The target was the PH domain of human protein Niban 2.

Target sequence: RIVFSGNLFQHQEDSKKWRNRFSLVPHNYGLVLYENKAAYERQVPPRAVINSAGYKILTSVDQYLELIGNSLPGTTAKSGSAPILKCPTQFPLILWHPYARHYYFCMMTEAEQDKWQAVLQDCIR

Starting nanobody, numbered sequentially along the chain: QLQLVESGGGLVQAGGSMRLSCAASRNDFNDYAGWHRQAPGKQRELVAKILLYVIMYADSVKGRFTISRDNTKNTVYLQMNSLKVEDTAVYYCAAVTDQAARVYWGQGTQVTVSS

Predicted structure:
């Protein structure tokens, strides 16, 4: 069962490109990213599955930069790995974790950013 | 790189049982493990998946097939009971790794159900 779904942009770290994805939140928590809606409907395996446990949601570049600037020495904070500065929209959504990889998304509108933030906040609790 | 190897396929009579295994070279079944199948002349279709902690089955196999996962062995299983001739197909396992944002497929194992 799906709690929420929609299209968004995801940064792919290996290619350094922003990709449009059909994304959904199932009722068992997490975030699932498909190539597109047709791939979801055909039950093709997703492109990514994200376990949201332990993540923080950041909705501004300033929040992200403040968090990585306050990281302890020896953490994964690197100035060259801030892809959200190249976000194609003004509505970033970042999943941040102290030990796991980060995920960078951009929403098309502020309203979608707000909806995604609310849904994902419920999954993280 | 992630490599997936299926095993356990073969010939079985209708009504019989068979267990497929898929061993991963790395521990990448934690978030997604899936079994798909492709009969000759047909499109590959979902059989069963574990998405995070939720198990889902195709309607055609509900109650007959069971997917399971042993993360200590990096292995996912498909227990197939009450097999039917229409279950004849090549069975593929799938894993998804967020490091590459891609789907990895095994080479497939043939399951043939004779009447």
């Amino acid at each position: 069962r799906i709690v929420f779904s929609g299209n968004l942009f995801q940064h792919q770290e290996d290619s350094k490109k922003w990709r449009n994805r059909f994304s959904l939140v199932p009722h068992n928590y997490g975030l699932v990213l498909y190539e597109n809606k047709a791939a979801y409907e055909r039950q093709v395996p997703p492109r990514a599955v994200i376990n949201s446990a332990g993540y923080k949601i950041l909705t501004s570049v300033d929040q992200y930069l403040e968090l990585i600037g306050n990281s302890l020495p020896g953490t994964t904070a690197k100035s060259g790995s801030a892809p959200i500065l190249k976000c194609p929209t003004q509505f970033p959504l970042i999943l941040w974790h102290p030990y796991a990889r980060h995920y960078y998304f951009c929403m098309m509108t502020e309203a979608e950013q707000d909806k995604w933030q609310a849904v994902l906040q419920d999954c993280i609790r | 790189q992630l490599q997936l190897v299926e095993s356990g396929g073969g010939l079985v009579q209708a009504g019989g049982s068979m267990r497929l295994s898929c061993a991963a070279s790395r521990n990448d079944f934690n978030d997604y493990a899936g079994w798909h199948r492709q009969a000759p002349g047909k499109q590959r279709e979902l059989v069963a998946k574990i998405l995070l902690y939720v198990i889902m089955y195709a309607d055609s196999v509900k109650g007959r097939f069971t997917i399971s996962r042993d993360n200590t062995k990096n292995t996912v299983y498909l227990q197939m009971n009450s097999l039917k001739v229409e279950d004849t197909a090549v069975y593929y396992c799938a894993a998804v790794t967020d490091q590459a944002a891609r789907v990895y497929w095994g080479q497939g194992t043939q399951v043939t159900v004779s009447s």

All structures and effects on binding described here were computed, not measured.

## Mutant 1: D98L/R102K

The CDR3 mutations D98L/R102K were predicted to impair binding, and the starting nanobody remained the incumbent. Its Asp98 had hydrogen-bonded to and packed against target Tyr103, while its Arg102 only grazed target Arg47. Leucine cannot make that hydrogen bond, whereas lysine conserves arginine's charge. The mutant could not be placed reliably on the target, so neither mutation could be singled out.

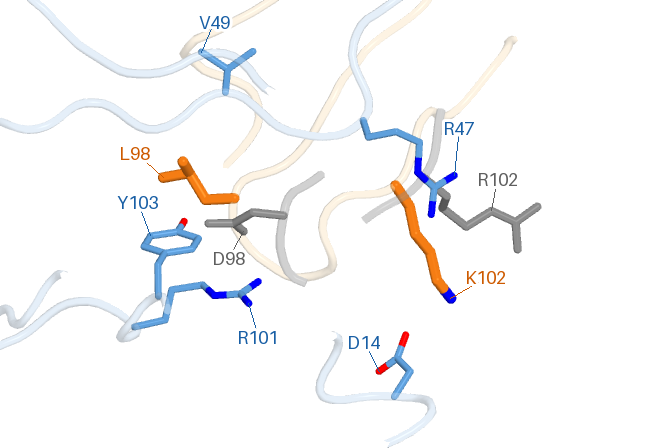
D98L/R102K near target Arg47, Arg101 and Tyr103, with old side chains in gray, new ones in orange and target residues in blue. Each close-up shows one of several predicted models, with close polar atoms joined by dashes; only those that persist from model to model count as bonds in the text.

## Mutant 2: D31L/D98S

Predicted affinity increased with D31L/D98S, which became the incumbent. In CDR1, Leu31 lay against target Val49 as Asp31 had, plausibly giving that nonpolar side chain a better partner than a carboxylate. Binder Ser98 gave up the hydrogen bond to target Tyr103 and only brushed that residue and target Arg101. The bond was evidently dispensable here, although each mutation's share of the gain was unresolved.

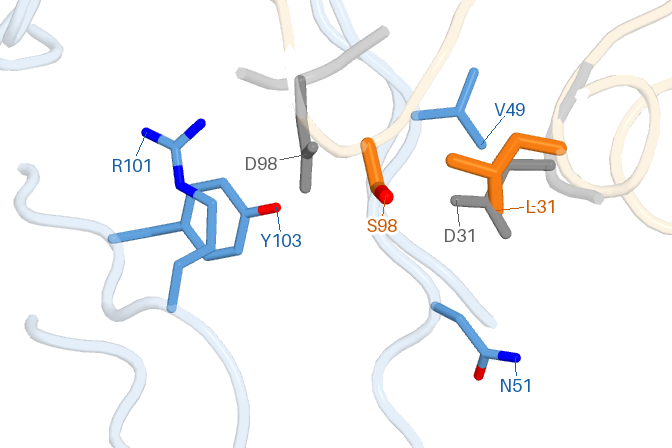
D31L/D98S with target Val49, Asn51, Arg101 and Tyr103.

## Mutant 3: Y32V/V54T

Y32V/V54T made predicted binding much weaker. In the incumbent, Tyr32 of CDR1 rested on target Pro45 and Pro46, and Val54 of CDR2 on target Asn28. Aromatic rings pack well against proline rings, and valine probably could not cover the same surface. With two mutations and no dependable model of the complex, this remained an inference.

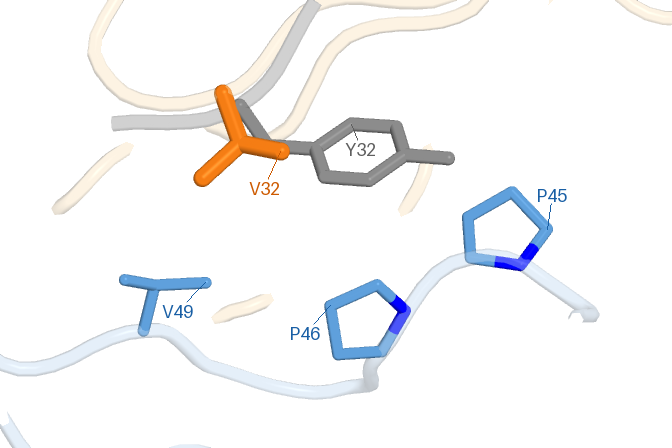
Y32V, overlaid on the incumbent's pose, with target Pro45, Pro46 and Val49.

## Mutant 4: Y32K/L51F

Y32K/L51F brought a large predicted loss and left the binding mode uncertain. Lysine put a flexible, charged chain where binder Tyr32 had met the target's proline pair. Binder Leu51 had packed against target Val32 and Val49, with a backbone hydrogen bond to target Asn28. Phenylalanine kept the position nonpolar but may have been too bulky.

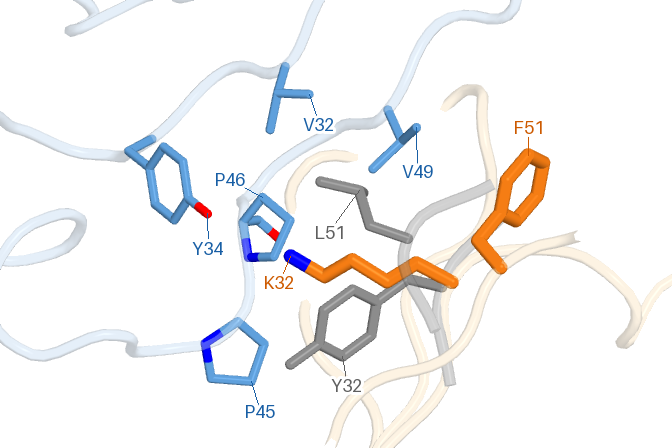
Y32K/L51F, superimposed on the incumbent's pose, with target Val32, Tyr34, Pro45, Pro46 and Val49.

## Mutant 5: L31T/Y32T

With L31T/Y32T, predicted affinity decreased sharply, and no convincing complex emerged. Binder Leu31 and Tyr32 had together covered target Val49, Pro45 and Pro46. Two short, polar threonines would offer this nonpolar patch much less surface. As in the preceding two mutants, removal of the aromatic ring was a likely contributor.

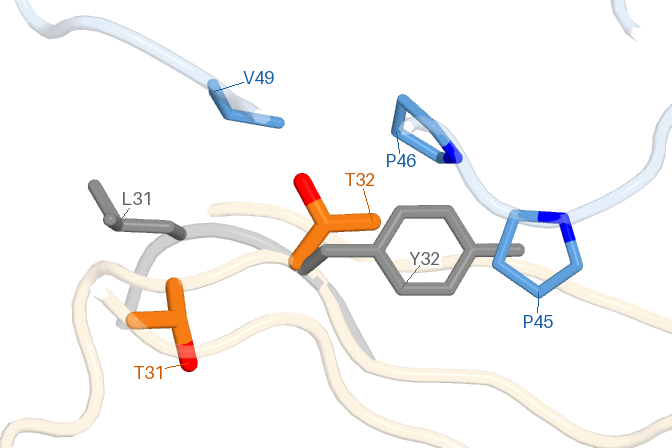
L31T/Y32T, laid onto the incumbent's pose, with target Pro45, Pro46 and Val49.

## Mutant 6: V54S/V103W

V54S/V103W was predicted to impair binding severely. Binder Val54 had contacted target Asn28, and Val103 of CDR3 had packed against target Pro45. Because other binder side chains already surrounded that proline, there may have been no room for tryptophan. The mutant's placement was too uncertain to confirm crowding or exclude a cost from the smaller serine.

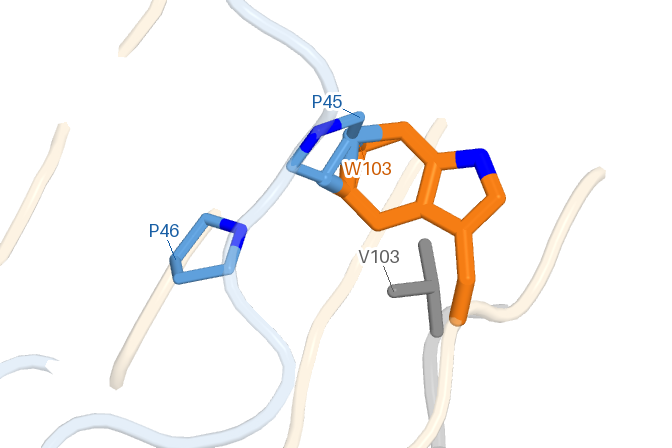
V103W beside target Pro45 and Pro46.

## Mutant 7: L52F/A101D

L52F/A101D produced a large predicted gain and became the incumbent. In CDR2, Leu52 had touched only target Val49, whereas the broader Phe52 also reached Tyr29, Gly30, Ile50 and Asn51.

In CDR3, Ala101 had offered just a backbone hydrogen bond to target Arg47. Asp101 kept it, added another to target Gln12, and packed against target Gln12 and Ala48. Its carboxylate formed a salt bridge with target Arg101 and hydrogen bonds to target Gln10 and the backbone of Glu13. A short, negatively charged side chain appeared well suited to this cluster of hydrogen-bond donors.

Elsewhere, binder Val96 gained contact with target Val49, while binder Leu51 and Val54 lost theirs with target Asn28. This mutant alone did not show which mutation mattered more.

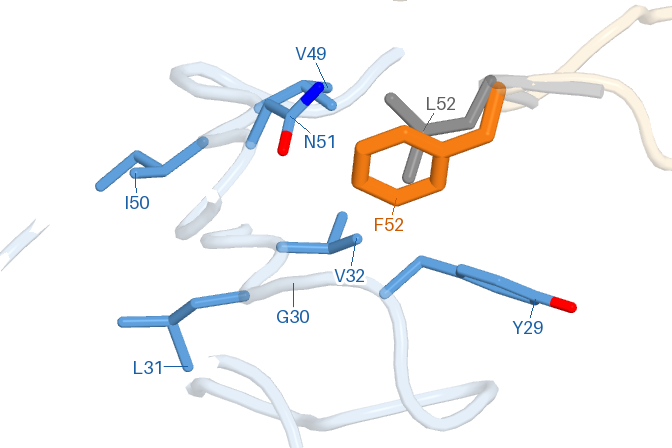
L52F with target Tyr29, Gly30, Val49, Ile50 and Asn51.

## Mutant 8: D101N/V103W

Predicted binding was greatly reduced by D101N/V103W, and the complex could not be modelled with confidence. Asparagine resembles aspartate in shape but lacks the charge needed for the salt bridge to target Arg101. Tryptophan again replaced the valine against target Pro45, as in the unfavorable V54S/V103W, so the loss could not be assigned to charge alone.

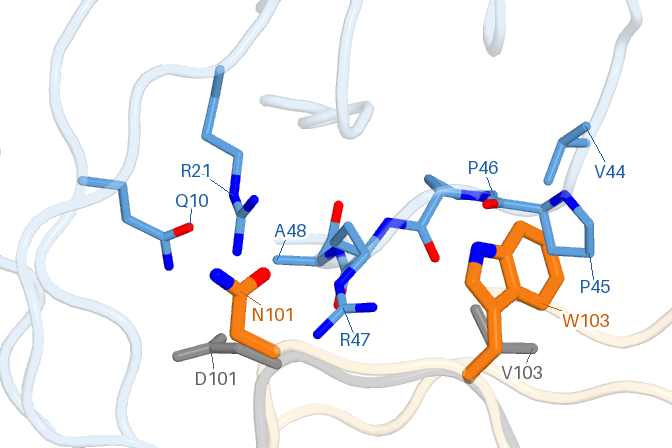
D101N/V103W, overlaid on the incumbent's pose, with target Gln10, Pro45, Pro46, Arg47 and Ala48.

## Mutant 9: Y53I/V103R

For Y53I/V103R, predicted binding was far weaker than for the incumbent. Tyr53 of CDR2 had leaned on target Tyr29, and binder Val103 on target Pro45. No trustworthy arrangement showed what replaced these contacts. Arginine was, however, another large residue at position 103, and its charge would be costly to bury beside a proline.

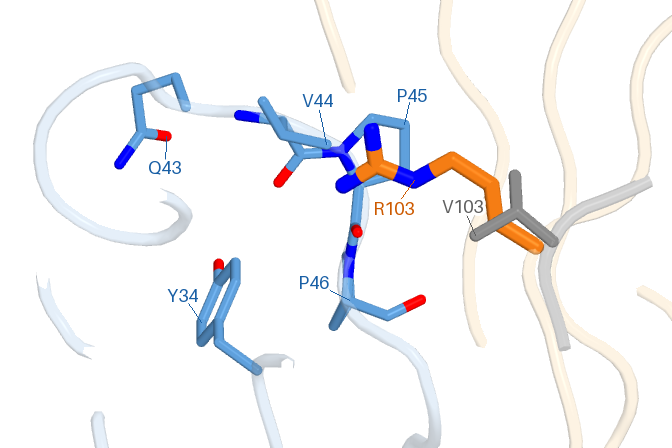
V103R, superimposed on the incumbent's pose, with target Tyr34, Gln43, Val44, Pro45 and Pro46.

## Mutant 10: F52L/A100S

F52L/A100S left predicted binding essentially unchanged, and the incumbent was retained. Of the target residues under Phe52, Leu52 reached only Val49 and Asn51. Binder Ser100, like the alanine before it, skimmed target Asp14 and Arg101, adding a slight contact with Arg47. A hydrogen bond between the backbones of binder Arg102 and target Arg47 disappeared.

Unless serine compensated, the wider footprint of phenylalanine was worth little. This pointed to A101D as the main source of the gain from L52F/A101D.

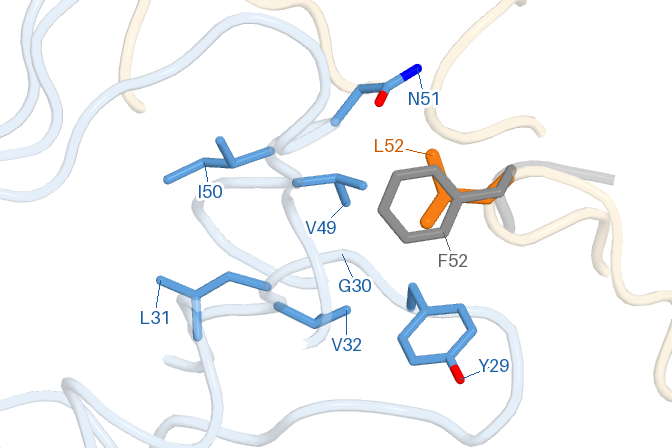
F52L with target Tyr29, Gly30, Val49, Ile50 and Asn51.

## Mutant 11: K49L/V96M

K49L/V96M decreased predicted affinity steeply. Lys49 of CDR2 had donated a hydrogen bond to target Gln43, which a leucine side chain cannot do. Val96 of CDR3 had fitted against target Pro46, Ala48 and Val49, where the longer methionine may have lacked space. Without a well-defined complex, either explanation remained possible.

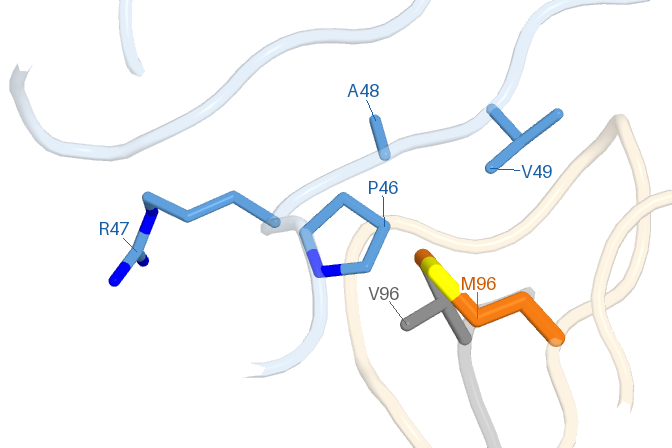
V96M with target Pro46, Arg47, Ala48 and Val49.

## Mutant 12: V96I/D101S

V96I/D101S led to a large predicted loss. Binder Ile96 still met target Pro46 and Val49, but no longer Ala48. Binder Ser101 made only a hydrogen bond to target Arg101, replacing aspartate's salt bridge and its links to target Gln10, Gln12, Glu13, Arg47 and Ala48. Backbone hydrogen bonds from binder Ser98 to target Arg101 and from binder Arg102 to target Arg47 also vanished. Loss of this polar network seemed the likelier cause, though V96I may have contributed.

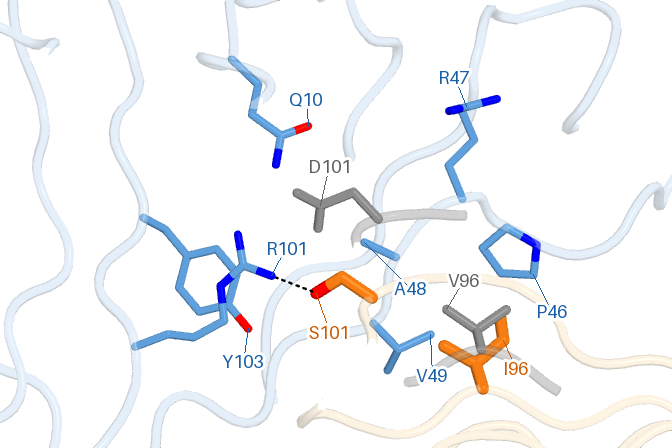
V96I/D101S with target Gln10, Pro46, Arg47, Ala48, Val49 and Arg101.

## Mutant 13: A100K/D101K

With A100K/D101K, predicted binding was much weaker. Binder Lys100 remained peripheral, scarcely reaching target Arg101. Binder Lys101 lay against that arginine and found a salt bridge with target Asp14, but the aspartate's network was gone. Binder Ser98 lost its backbone hydrogen bond, and Phe52 drew away from target Ile50 and Asn51. The new salt bridge apparently could not make up for placing a long, positive side chain at a site suited to a short, negative one.

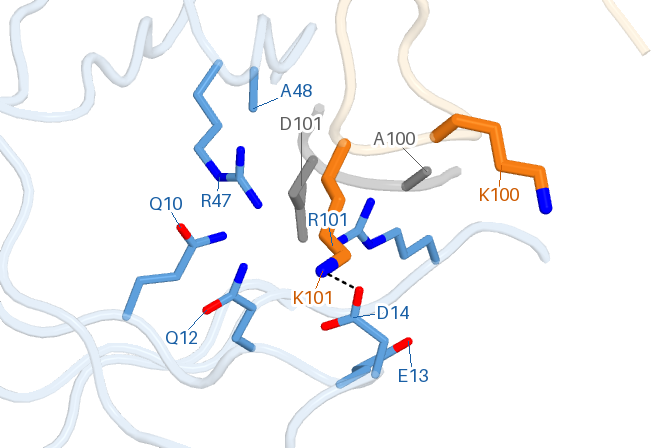
A100K/D101K with target Gln10, Gln12, Glu13, Asp14, Arg47 and Arg101.

## Mutant 14: Y53G/M56T

Predicted affinity stayed about the same with Y53G/M56T, which was not carried forward. In CDR2, Tyr53 had packed against target Tyr29 and Met56 against target Gln43, and neither replacement kept a consistent contact. Binder Phe52 gained one with target Pro26. Either the lost contacts contributed little or this adjustment offset them. Tolerance of glycine at position 53 also suggested that V103R had been the more harmful half of Y53I/V103R.

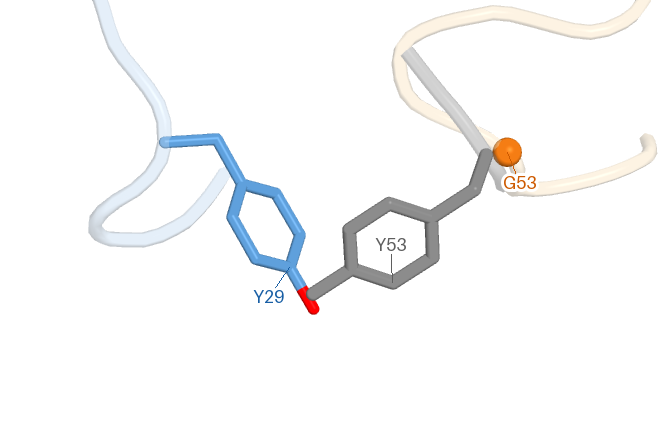
Y53G beside target Tyr29.

## Mutant 15: Y32L/F52M

Y32L/F52M greatly reduced predicted binding and gave no reliable binding mode. Binder Tyr32 had covered target Pro45 and Pro46, and Phe52 the patch around target Gly30 and Val49. Since position 52 had already tolerated an aliphatic residue, Y32L was the stronger suspect. Hydrophobicity alone was probably not enough to replace a flat ring against the prolines.

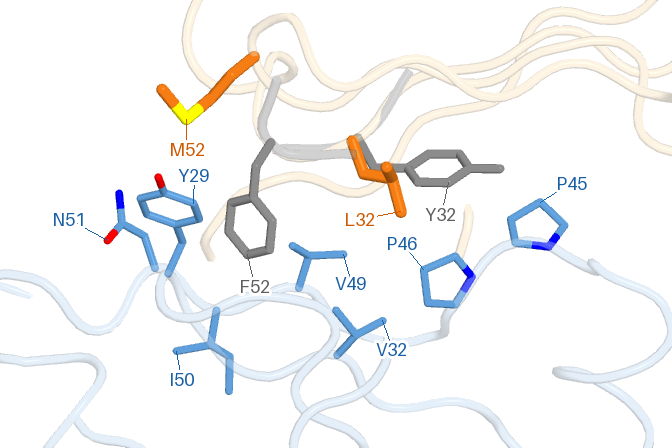
Y32L/F52M, laid onto the incumbent's pose, with target Tyr29, Pro45, Pro46, Val49, Ile50 and Asn51.

## Mutant 16: D28A/V103A

D28A/V103A was predicted to improve binding and became the incumbent. Binder Ala103 packed against target Pro45 as valine had, consistent with a tight site that accommodated small side chains. Position 28 of CDR1 had no persistent target contact as either aspartate or alanine. The contacts therefore did not explain the gain, and neither mutation could be credited alone.

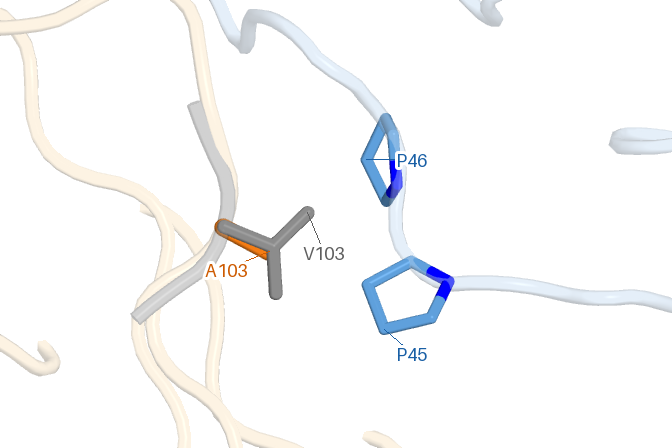
V103A beside target Pro45 and Pro46.

## The resulting design and the target's preferences

The best design combined D28A/D31L/L52F/D98S/A101D/V103A. Its predicted binding was far stronger than that of the starting nanobody, and its interface was modelled with confidence.

Final sequence: QLQLVESGGGLVQAGGSMRLSCAASRNAFNLYAGWHRQAPGKQRELVAKILFYVIMYADSVKGRFTISRDNTKNTVYLQMNSLKVEDTAVYYCAAVTSQADRAYWGQGTQVTVSS

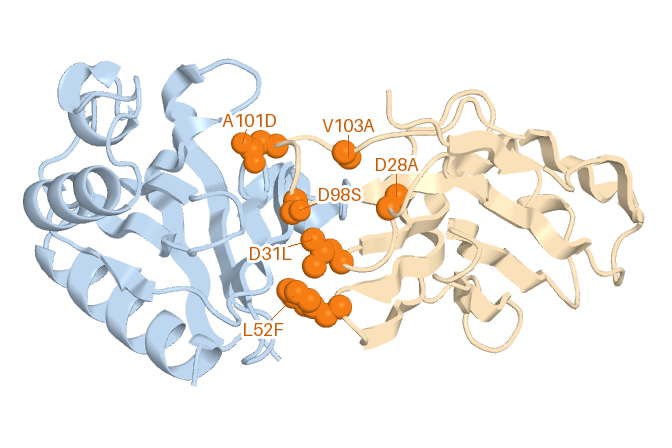
The whole final complex, with the target in pale blue, the binder in pale orange and side chains that differ from the start as orange spheres.

The predictions favored a binder that paired a polar anchor with close nonpolar packing, although each preference was inferred from double mutants. The anchor was an aspartate at binder position 101, engaging target Gln10, Gln12, Glu13, Arg47 and Arg101, and flanked by backbone hydrogen bonds from binder Ser98 and Arg102. Mutants that neutralized or reversed its charge all had much weaker predicted binding.

Around target Pro45 and Pro46, the favored binder had an aromatic Tyr32, a compact Val96 and a small residue at 103, with framework His36 and Trp105 completing the packing on Pro45. It covered target Val49 with nonpolar side chains at 31, 51 and 52, and kept Lys49 as a hydrogen-bond donor to target Gln43. Binder position 52 accepted leucine or phenylalanine, and positions 53, 56 and 100 appeared permissive. The predictions argued most consistently against removing the binder's ring at 32, losing its carboxylate at 101, or placing a bulky side chain at 103.